# Nanobody swaps against a Persicobacter N-acetyltransferase

Target, an N-acetyltransferase from Persicobacter: MMEKRKIEQIHPVLCHRIRQQVMWPDQPLSFVQLDQDEEGIHHGYYTEDKLVGVLSWFFEDGKAQFRKFAVLPEFQSKGIGTELLTYGLDEMRRLSVKQVWCNARIEKSDFYTRFGLERTTERFQRKGKEYVIMRMNLT

Starting nanobody (VHH), numbered sequentially along the chain: QVQLQESGGGLVQPGGSLRLSCAASGTISKFSFMGWYRQAPGKERELVASILSKNSTNYAESVEGRFTISRDNVKNTLYLQMNSLKPEDTAMYYCRDIKSGSWGQGTQVTVSS

Folding the sequences together gives this model.
Amino acid sequence: MMEKRKIEQIHPVLCHRIRQQVMWPDQPLSFVQLDQDEEGIHHGYYTEDKLVGVLSWFFEDGKAQFRKFAVLPEFQSKGIGTELLTYGLDEMRRLSVKQVWCNARIEKSDFYTRFGLERTTERFQRKGKEYVIMRMNLT
Amino acid sequence: QVQLQESGGGLVQPGGSLRLSCAASGTISKFSFMGWYRQAPGKERELVASILSKNSTNYAESVEGRFTISRDNVKNTLYLQMNSLKPEDTAMYYCRDIKSGSWGQGTQVTVSS
């Protein structure tokens, strides 16, 4: 049981190393920095005072896109991803966001359906990975 | 770090208008996330309107089409234009810097005939 856990807003600089380590370990740190990082809300999951998971939210036209959802490998499959995304979705509802969406890697897309996101027919490749756009209306 | 001071509340008849202002001291970036919230007696504080970036404003369904949130970055001021006011809009109104979690002290809006 992770009794010393918390989820909080964090500065995007804290996200970059975890993004690199989890998503693009063979790329430089600059590869995982987003131009819009200063325009987003970033959440961090801490356990035992260690930052182990991150998720970033960006906003346009009443919709929120989440990006760069990453949990350190040694902390995966422990419910941390579920807690972090659940927290983020609740925050979007409190902000009256009408829809959330993401560019999901195909092999990870089943995870998001459990939260109510649905796959669209829009698929694409980027930087050697295949993605599907997933969306959910918030009510 | 951010101090927020609301003003512009008052007593108004149904159908009237008010413009609330929230003056901020300290650093508000051009990308800060700001919101107006309200709390009626015996109710929980609820979001009324938010700016979540330069081109994303959100409104509670109850104020749809009647309220407009805006920001003046030169004056470090957040506004809420409230039109077609109803008795149900009676509440203490608070501005909030969503990223820091800071709240203002609030300004009372009372809509009664």
């Amino acid at each position: 049981m992770m009794e010393k856990r918390k989820i909080e807003q964090i500065h995007p600089v804290l996200c970059h190393r975890i993004r690199q380590q989890v998503m693009w370990p063979d790329q430089p740190l600059s590869f995982v920095q987003l131009d819009q990082d200063e325009e987003g809300i970033h959440h961090g999951y801490y356990t035992e005072d260690k930052l182990v998971g991150v998720l970033s939210w960006f906003f346009e036209d009443g919709k929120a896109q989440f990006r760069k959802f990453a949990v350190l490998p040694e902390f995966q499959s422990k419910g941390i991803g579920t807690e972090l995304l659940t927290y983020g979705l609740d925050e979007m509802r409190r902000l009256s966001v009408k829809q959330v969406w993401c560019n999901a890697r195909i092999e990870k897309s089943d995870f998001y359906t459990r939260f109510g996101l649905e796959r669209t027919t829009e698929r694409f490749q980027r930087k050697g990975k295949e993605y599907v756009i997933m969306r959910m209306n918030l009510t | 770090q951010v101090q927020l001071q609301e003003s512009g509340g008052g007593l108004v008849q149904p159908g009237g208008s008010l413009r609330l202002s929230c003056a901020a001291s300290g650093t508000i970036s051009k990308f800060s996330f700001m919101g107006w919230y309200r709390q009626a007696p015996g109710k929980e504080r609820e979001l009324v309107a938010s700016i979540l970036s330069k081109n994303s404003t959100n409104y509670a369904e109850s104020v749809e089409g009647r309220f407009t949130i805006s920001r003046d970055n030169v004056k470090n001021t957040l506004y809420l234009q409230m039109n077609s006011l109803k008795p149900e809009d009676t509440a203490m109104y608070y501005c909030r810097d969503i990223k820091s979690g800071s709240w203002g002290q609030g300004t009372q809006v009372t809509v009664s005939s």

All structures and outcomes were computed rather than measured, with each effect judged by comparing predicted interfaces.

## CDR2 and its CDR1 neighbour

Trial 1 swapped binder Tyr59 to Glu in CDR2, and predicted binding was reduced relative to the starting design. The tyrosine's backbone had made a hydrogen bond to target Lys98, whereas the glutamate only grazed that residue. Although the charges were complementary, no salt bridge appeared. The aromatic side chain may have helped hold this stretch of backbone in position.

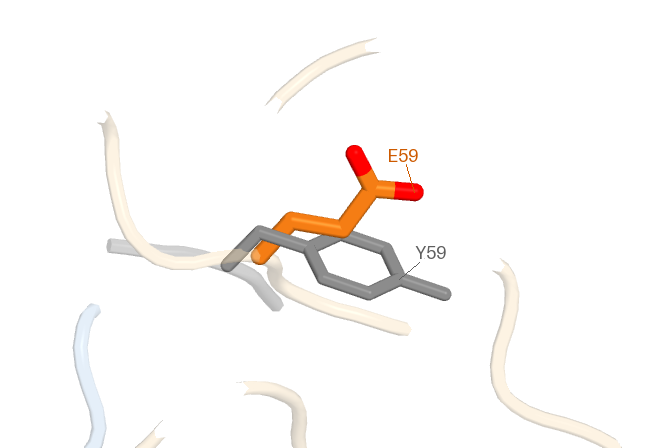
Binder Tyr59 to Glu, with the old side chain gray and the new one orange; target residues, blue in close-ups, are too distant to be drawn here. In every panel, a dashed line is a polar contact in that particular model; the text follows the consensus of the predictions, so the two can differ.

Trial 2 paired Phe33 to Val in CDR1 with Asn55 to Lys in CDR2, and scored far below the starting design. Binder Phe33 had rested against target Glu39, Gly40, Ile41 and Phe59, while binder Asn55 had shared a backbone-to-backbone hydrogen bond with target Asp61. The variant could not be placed reliably on the target, so there were no new contacts to read, and neither swap could be blamed alone.

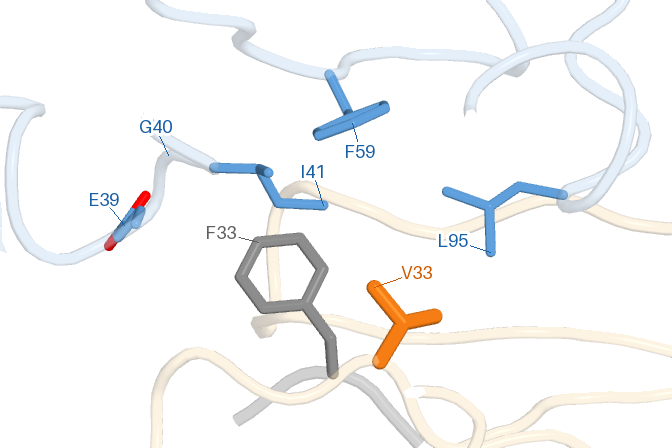
Binder Phe33 to Val beside target Glu39, Gly40, Ile41, Phe59 and Leu95.

Trial 3 combined Leu52 to Glu with Tyr59 to Phe, both in CDR2, for a large predicted loss. Binder Leu52 had sat against target Phe59 and Leu95, and binder Tyr59 had supplied the backbone bond to target Lys98. No dependable binding arrangement emerged. Burying a carboxylate against two hydrophobic side chains is generally costly, which offered a plausible explanation, though the loss of the tyrosine hydroxyl may also have mattered.

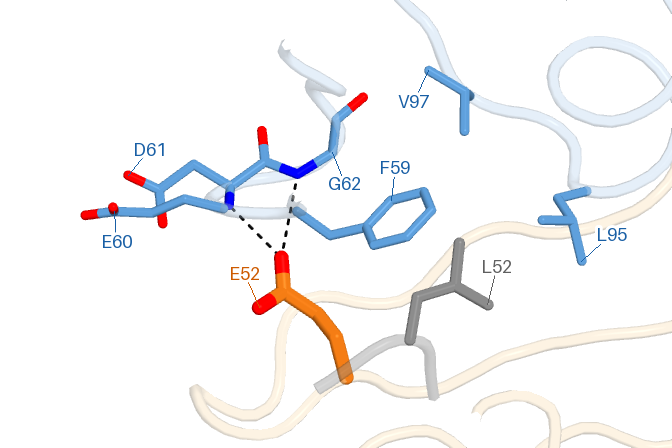
Binder Leu52 to Glu, with target Phe59 through Gly62, Leu95 and Val97.

Trial 4 changed Phe33 to Leu in CDR1 and Ser53 to Gly in CDR2, and predicted binding improved. The leucine kept contact with target Ile41 and Phe59 but let go of Glu39 and Gly40. Glycine gave up the serine's hydrogen bond to the backbone of target Phe59.

Elsewhere, binder Asn58 reached target Val97, binder Phe31 left target Glu39, and binder Lys99 traded its bond to the target Gly40 backbone for a salt bridge with target Glu38. The smaller side chains may have let the loops settle differently, but their contributions were not separated. Both swaps were carried into the running best.

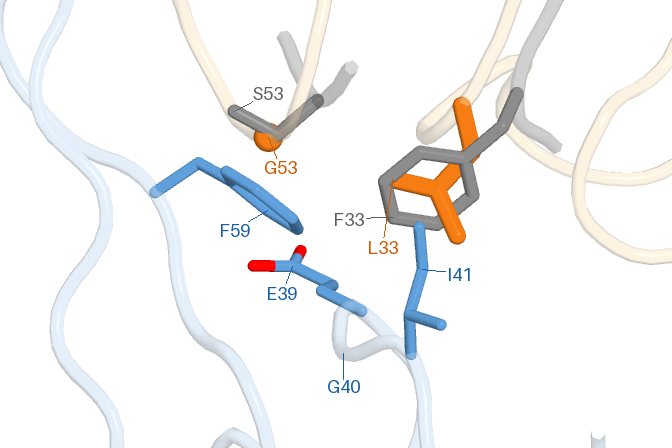
Binder Phe33 to Leu and Ser53 to Gly, near target Glu39, Gly40, Ile41 and Phe59.

## Around the target's Gly62 and Ser96 loops

In trial 5, Asn58 to Arg in CDR2 had a strongly negative predicted effect. The asparagine had lain against target Ser96 and Val97. Arginine hydrogen-bonded to the Ser96 backbone but also pressed against target Lys98, bringing two positive charges together. Binder Ser50 lost its bond to the target Leu95 backbone, while the backbone of binder Lys99 gained one to target Gln9. Repulsion and added bulk probably outweighed the new bonds.

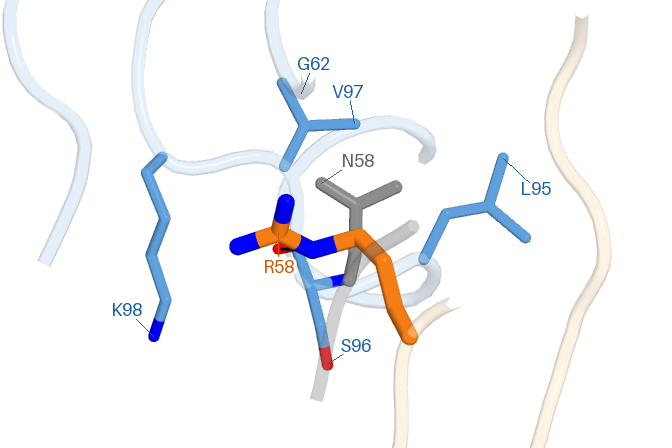
Binder Asn58 to Arg, with target Gly62 and Leu95 through Lys98.

Trial 6 introduced Ser56 to Arg in CDR2 and Lys99 to Gln in CDR3, and scored far below the running best. Binder Ser56 had nestled against target Phe59 and Glu60 and hydrogen-bonded to the Gly62 backbone. Binder Lys99 had held target Glu38 through both a salt bridge and a bond to its backbone. The variant's placement was uncertain. Arginine may have been too large for the serine's niche, and neutral glutamine could not form a salt bridge.

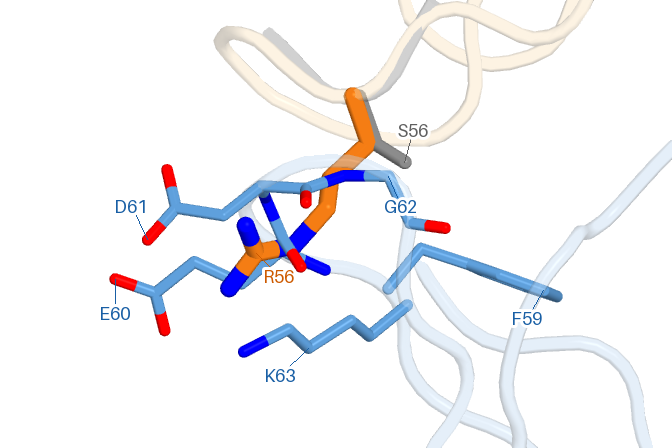
Binder Ser56 to Arg, laid onto the earlier design's pose beside target Phe59 through Lys63.

Trial 7 made two CDR2 swaps, Asn55 to Val and Asn58 to Val, and predicted binding was sharply reduced. In the running best, binder Asn55 only brushed target Asp61, while binder Asn58 met target Ser96 and Val97. No trustworthy complex was obtained for the variant. Valine branches close to the backbone and lacks a polar amide, so either swap might have disturbed the shape of CDR2.

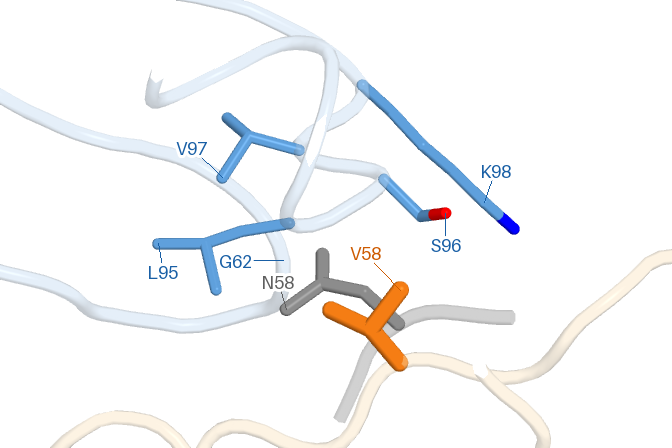
Binder Asn58 to Val near target Gly62, Leu95, Ser96, Val97 and Lys98.

Trial 8, Asn58 to Asp with Tyr59 to Leu, brought a large predicted loss. The original binder residues had engaged target Ser96, Val97 and Lys98, but their replacements could not be located with confidence. Aspartate has nearly the shape of asparagine, and its charge might seem suited to target Lys98. Any such benefit was not evident with the neighbouring tyrosine also replaced.

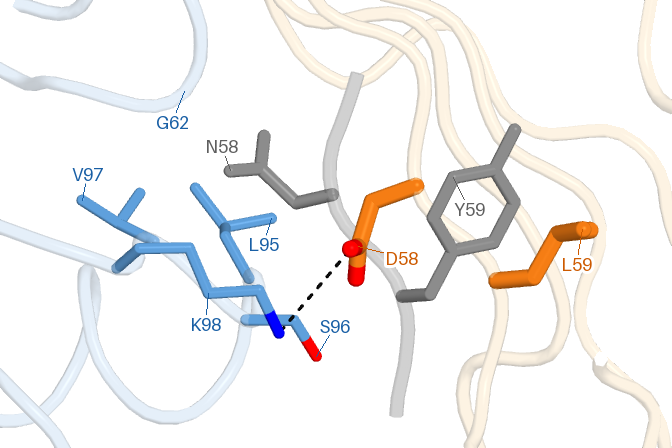
Binder Asn58 to Asp and Tyr59 to Leu, with target Gly62 and Leu95 through Lys98.

Trial 9 swapped Thr57 to Gln in CDR2, and the predicted effect was negative. Threonine had made only glancing contact with target Gly62, and glutamine found no lasting partner. Binder Lys54 and Asn55 gained hydrogen bonds to target Asp61, while binder Asn58 lost target Val97. This suggested that a residue with little contact of its own could still influence how its loop lay.

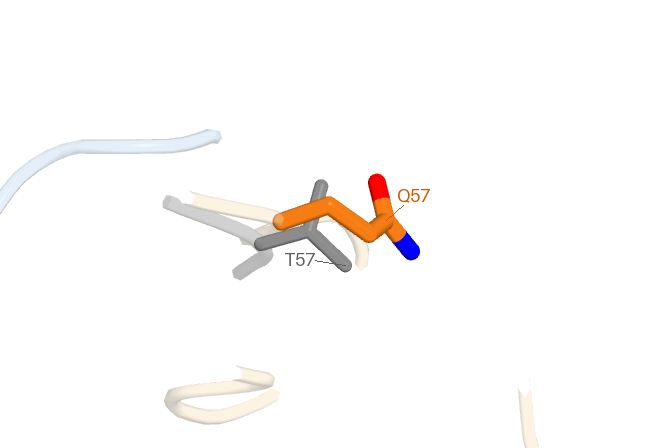
Binder Thr57 to Gln, with no target residue near enough to be drawn.

## CDR3 and CDR2 around target Glu38 and Leu95

Trial 10 joined Tyr59 to Phe with Lys99 to Asp, and predicted binding fell far below that of the running best. Binder Tyr59 had bonded through its backbone to target Lys98, and binder Lys99 had paired with target Glu38. The new complex was too uncertain to interpret. An aspartate facing Glu38 would be expected to repel it, although the charge reversal was not tested apart from the tyrosine swap.

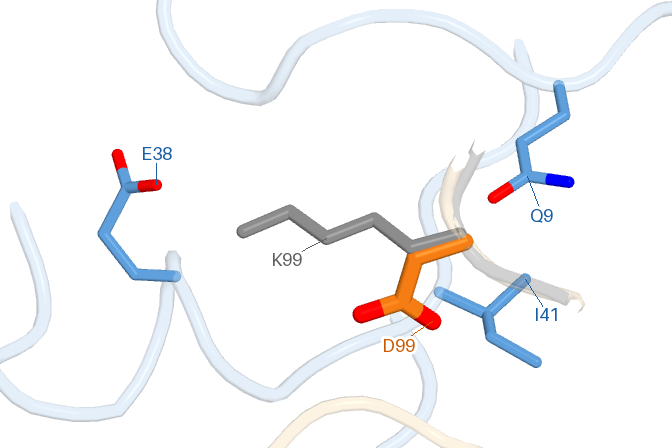
Binder Lys99 to Asp, overlaid on the earlier design's pose with target Gln9, Glu38 and Ile41.

Trial 11 changed Ser50 to Gly in CDR2 and left predicted binding essentially unchanged. The serine's hydrogen bond to the target Leu95 backbone disappeared, but binder Asn58 bonded to that backbone instead, giving up target Val97. The backbone of binder Lys99 also gained a bond to target Gln9. These exchanges may have cancelled out, and the running best kept Ser50.

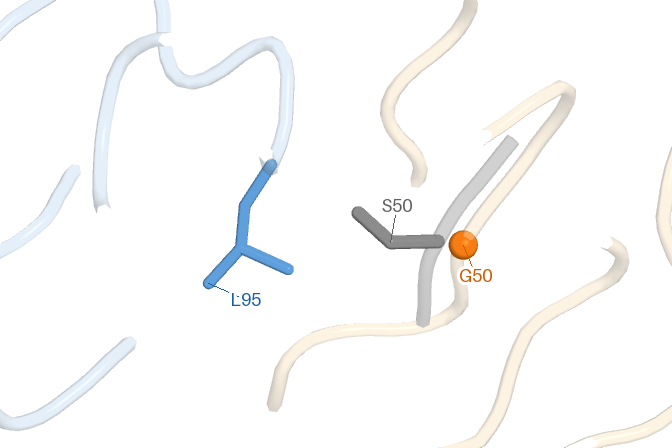
Binder Ser50 to Gly next to target Leu95.

In trial 12, Ile98 to Tyr in CDR3 scored below the running best. The isoleucine had leaned on target Leu95 and bonded through its backbone to target Gln9. Tyrosine instead lay against target Gln9 and Ile41 and hydrogen-bonded to target Glu91, while binder Asn58 lost target Val97. The compact aliphatic contact with Leu95 apparently suited this site better than the ring's longer reach.

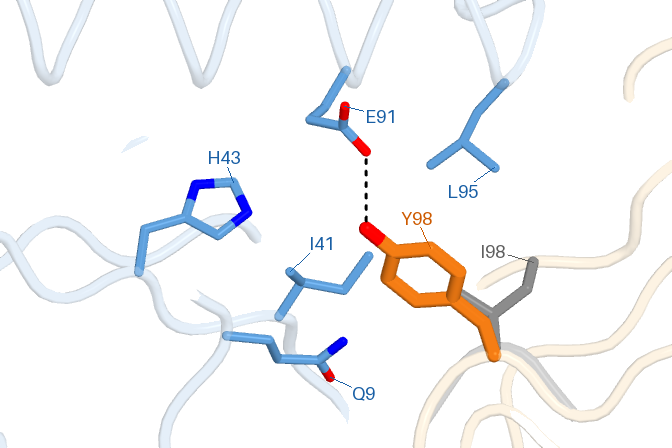
Binder Ile98 to Tyr among target Gln9, Ile41, His43, Glu91 and Leu95.

## CDR2 between target Phe59 and Val97

Trial 13 swapped Ser56 to Ile, and the predicted effect was strongly negative. Isoleucine had no hydroxyl to replace the serine's bond to the target Gly62 backbone, and it brought more bulk to a site beside target Phe59 and Glu60. No reliable placement was found. Together with the arginine in trial 6, this single swap suggested that the position needed a small hydrogen-bonding side chain.

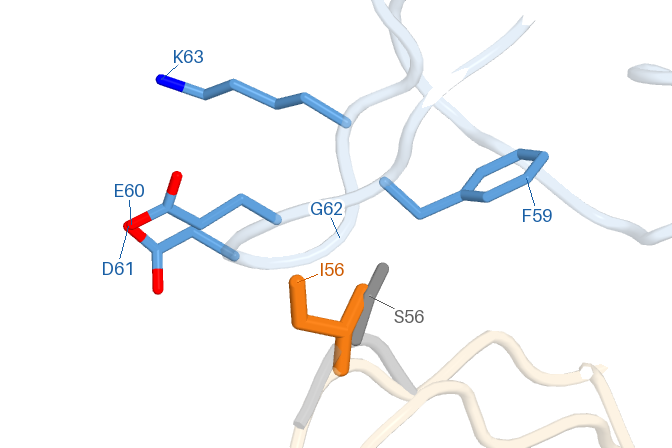
Binder Ser56 to Ile, superimposed on the earlier design's pose near target Phe59 through Lys63.

Trial 14 combined Leu52 to Met with Tyr59 to Phe, and predicted binding was greatly reduced. Methionine preserved the contacts with target Phe59 and Leu95. The binder's new phenylalanine lacked the backbone bond to target Lys98 and merely skimmed target Ser96. Binder Asn58 also lost target Val97, and binder Lys99 lost its salt bridge. Every variant containing Tyr59 to Phe had shown a large predicted loss, hinting at a role for the hydroxyl, but each had carried a second swap.

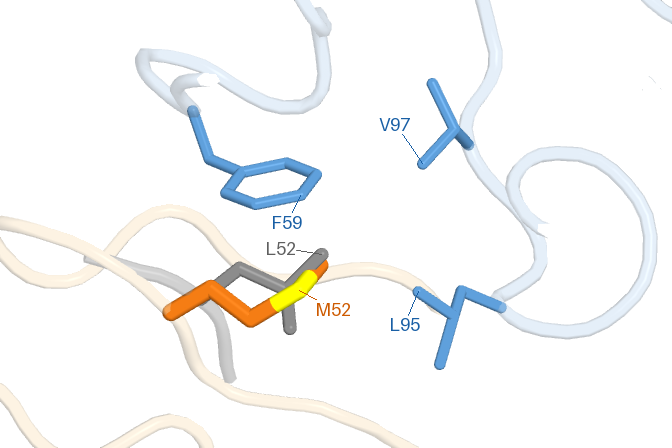
Binder Leu52 to Met beside target Phe59, Leu95 and Val97.

Trial 15, Asn58 to Ala, gave a predicted loss. Alanine still touched target Ser96 but no longer reached Val97, and the salt bridge from binder Lys99 to target Glu38 disappeared. Since trial 11 had shed the Val97 contact without a net penalty, that contact was unlikely to be the whole explanation. Asparagine's moderate size and neutral, polar amide may both have mattered.

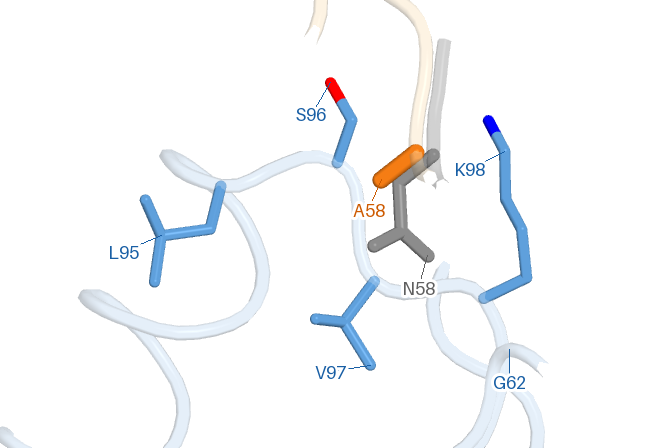
Binder Asn58 to Ala, with target Gly62 and Leu95 through Lys98.

## CDR1 opposite target Glu39 and Ile41

Trial 16 swapped Leu33 to Ser and produced a predicted gain. Leucine had pressed against target Ile41 and Phe59, whereas serine only lightly met target Glu39 and Ile41. Binder Phe31 regained target Glu39, and binder Lys99 lost its salt bridge. The thinner contacts at position 33 did not explain the gain, though a smaller residue may have let CDR1 sit more comfortably. Ser33 entered the running best.

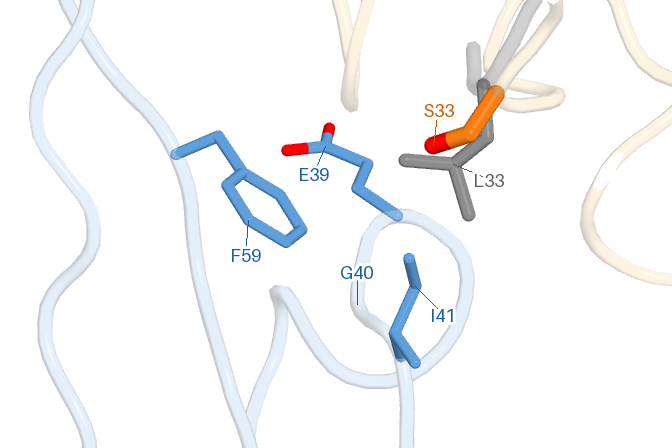
Binder Leu33 to Ser near target Glu39, Gly40, Ile41 and Phe59.

Trial 17 made two CDR1 swaps, Lys30 to Arg and Ser33 to Ala, and scored above the running best. Neither lysine nor arginine at binder position 30 held a steady contact with the target. Alanine settled against target Ile41, and binder Lys99 recovered its hydrogen bond to the target Gly40 backbone. A methyl group plausibly suited the hydrophobic isoleucine better than a hydroxyl had, but an indirect effect of Arg30 could not be excluded. Both swaps were kept.

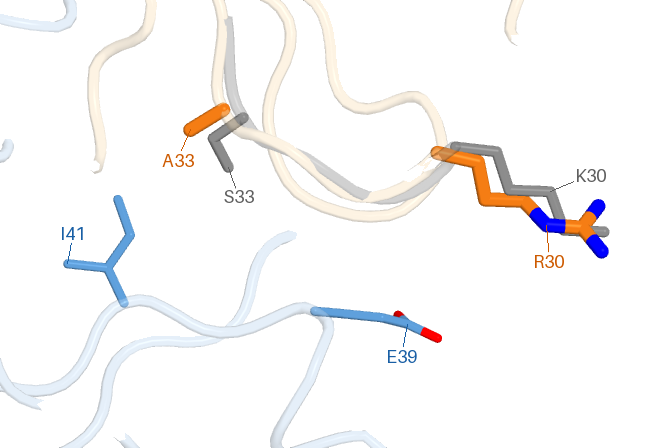
Binder Ser33 to Ala and Lys30 to Arg, with target Glu39 and Ile41.

## The whole interface

The design from trial 17 was the overall best. It carried Lys30 to Arg, Phe33 to Ala and Ser53 to Gly, scored far above the starting design, and had a confidently predicted interface.

Final nanobody: QVQLQESGGGLVQPGGSLRLSCAASGTISRFSAMGWYRQAPGKERELVASILGKNSTNYAESVEGRFTISRDNVKNTLYLQMNSLKPEDTAMYYCRDIKSGSWGQGTQVTVSS

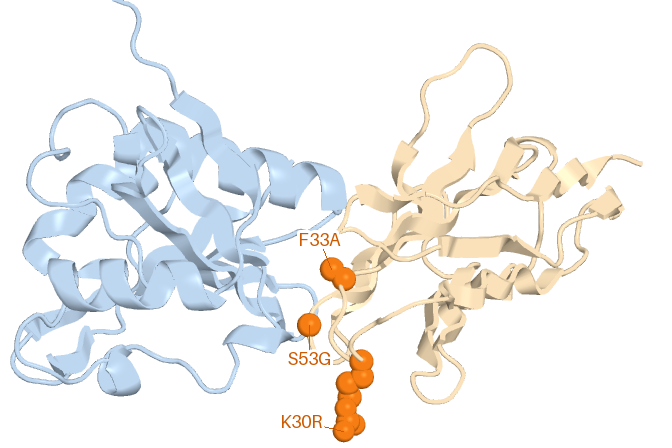
The whole final complex, with the target pale blue, the binder pale orange and the side chains that differ from the start as orange spheres.

The predictions favored a binder that covered the hydrophobic target residues Ile41, Phe59 and Leu95 with aliphatic side chains. Binder Ala33, Leu52 and Ile98 filled that role, alongside the untested framework residue Leu47. Position 33 did best when small, with serine preferred to leucine in a direct comparison and alanine present in the best design. Shrinking it was no guarantee, since valine paired with Asn55 to Lys gave a large predicted loss.

Around that patch, the predictions favored polar residues that fitted the target's loops. Binder Ser56 bonded to the target Gly62 backbone, neutral Asn58 lay along target Ser96 and Val97, and Tyr59 bonded through its backbone to target Lys98. At the acidic edge, binder Phe31 covered target Glu38 and Glu39, while binder Lys99 bonded to the backbones of target Glu38 and Gly40. Its salt bridge appeared dispensable, although both paired swaps that removed the lysine scored far lower.

The changes to avoid, on these predictions, were bulk at binder position 56, arginine or alanine at 58, glutamine at 57, tyrosine at 98 and any tested replacement of Tyr59. Acidic residues at 52 or 99 also looked unfavorable, though only in paired swaps. Overall, the predictions favored compact side chains over the hydrophobic patch and an intact binder stretch from Ser56 to Tyr59.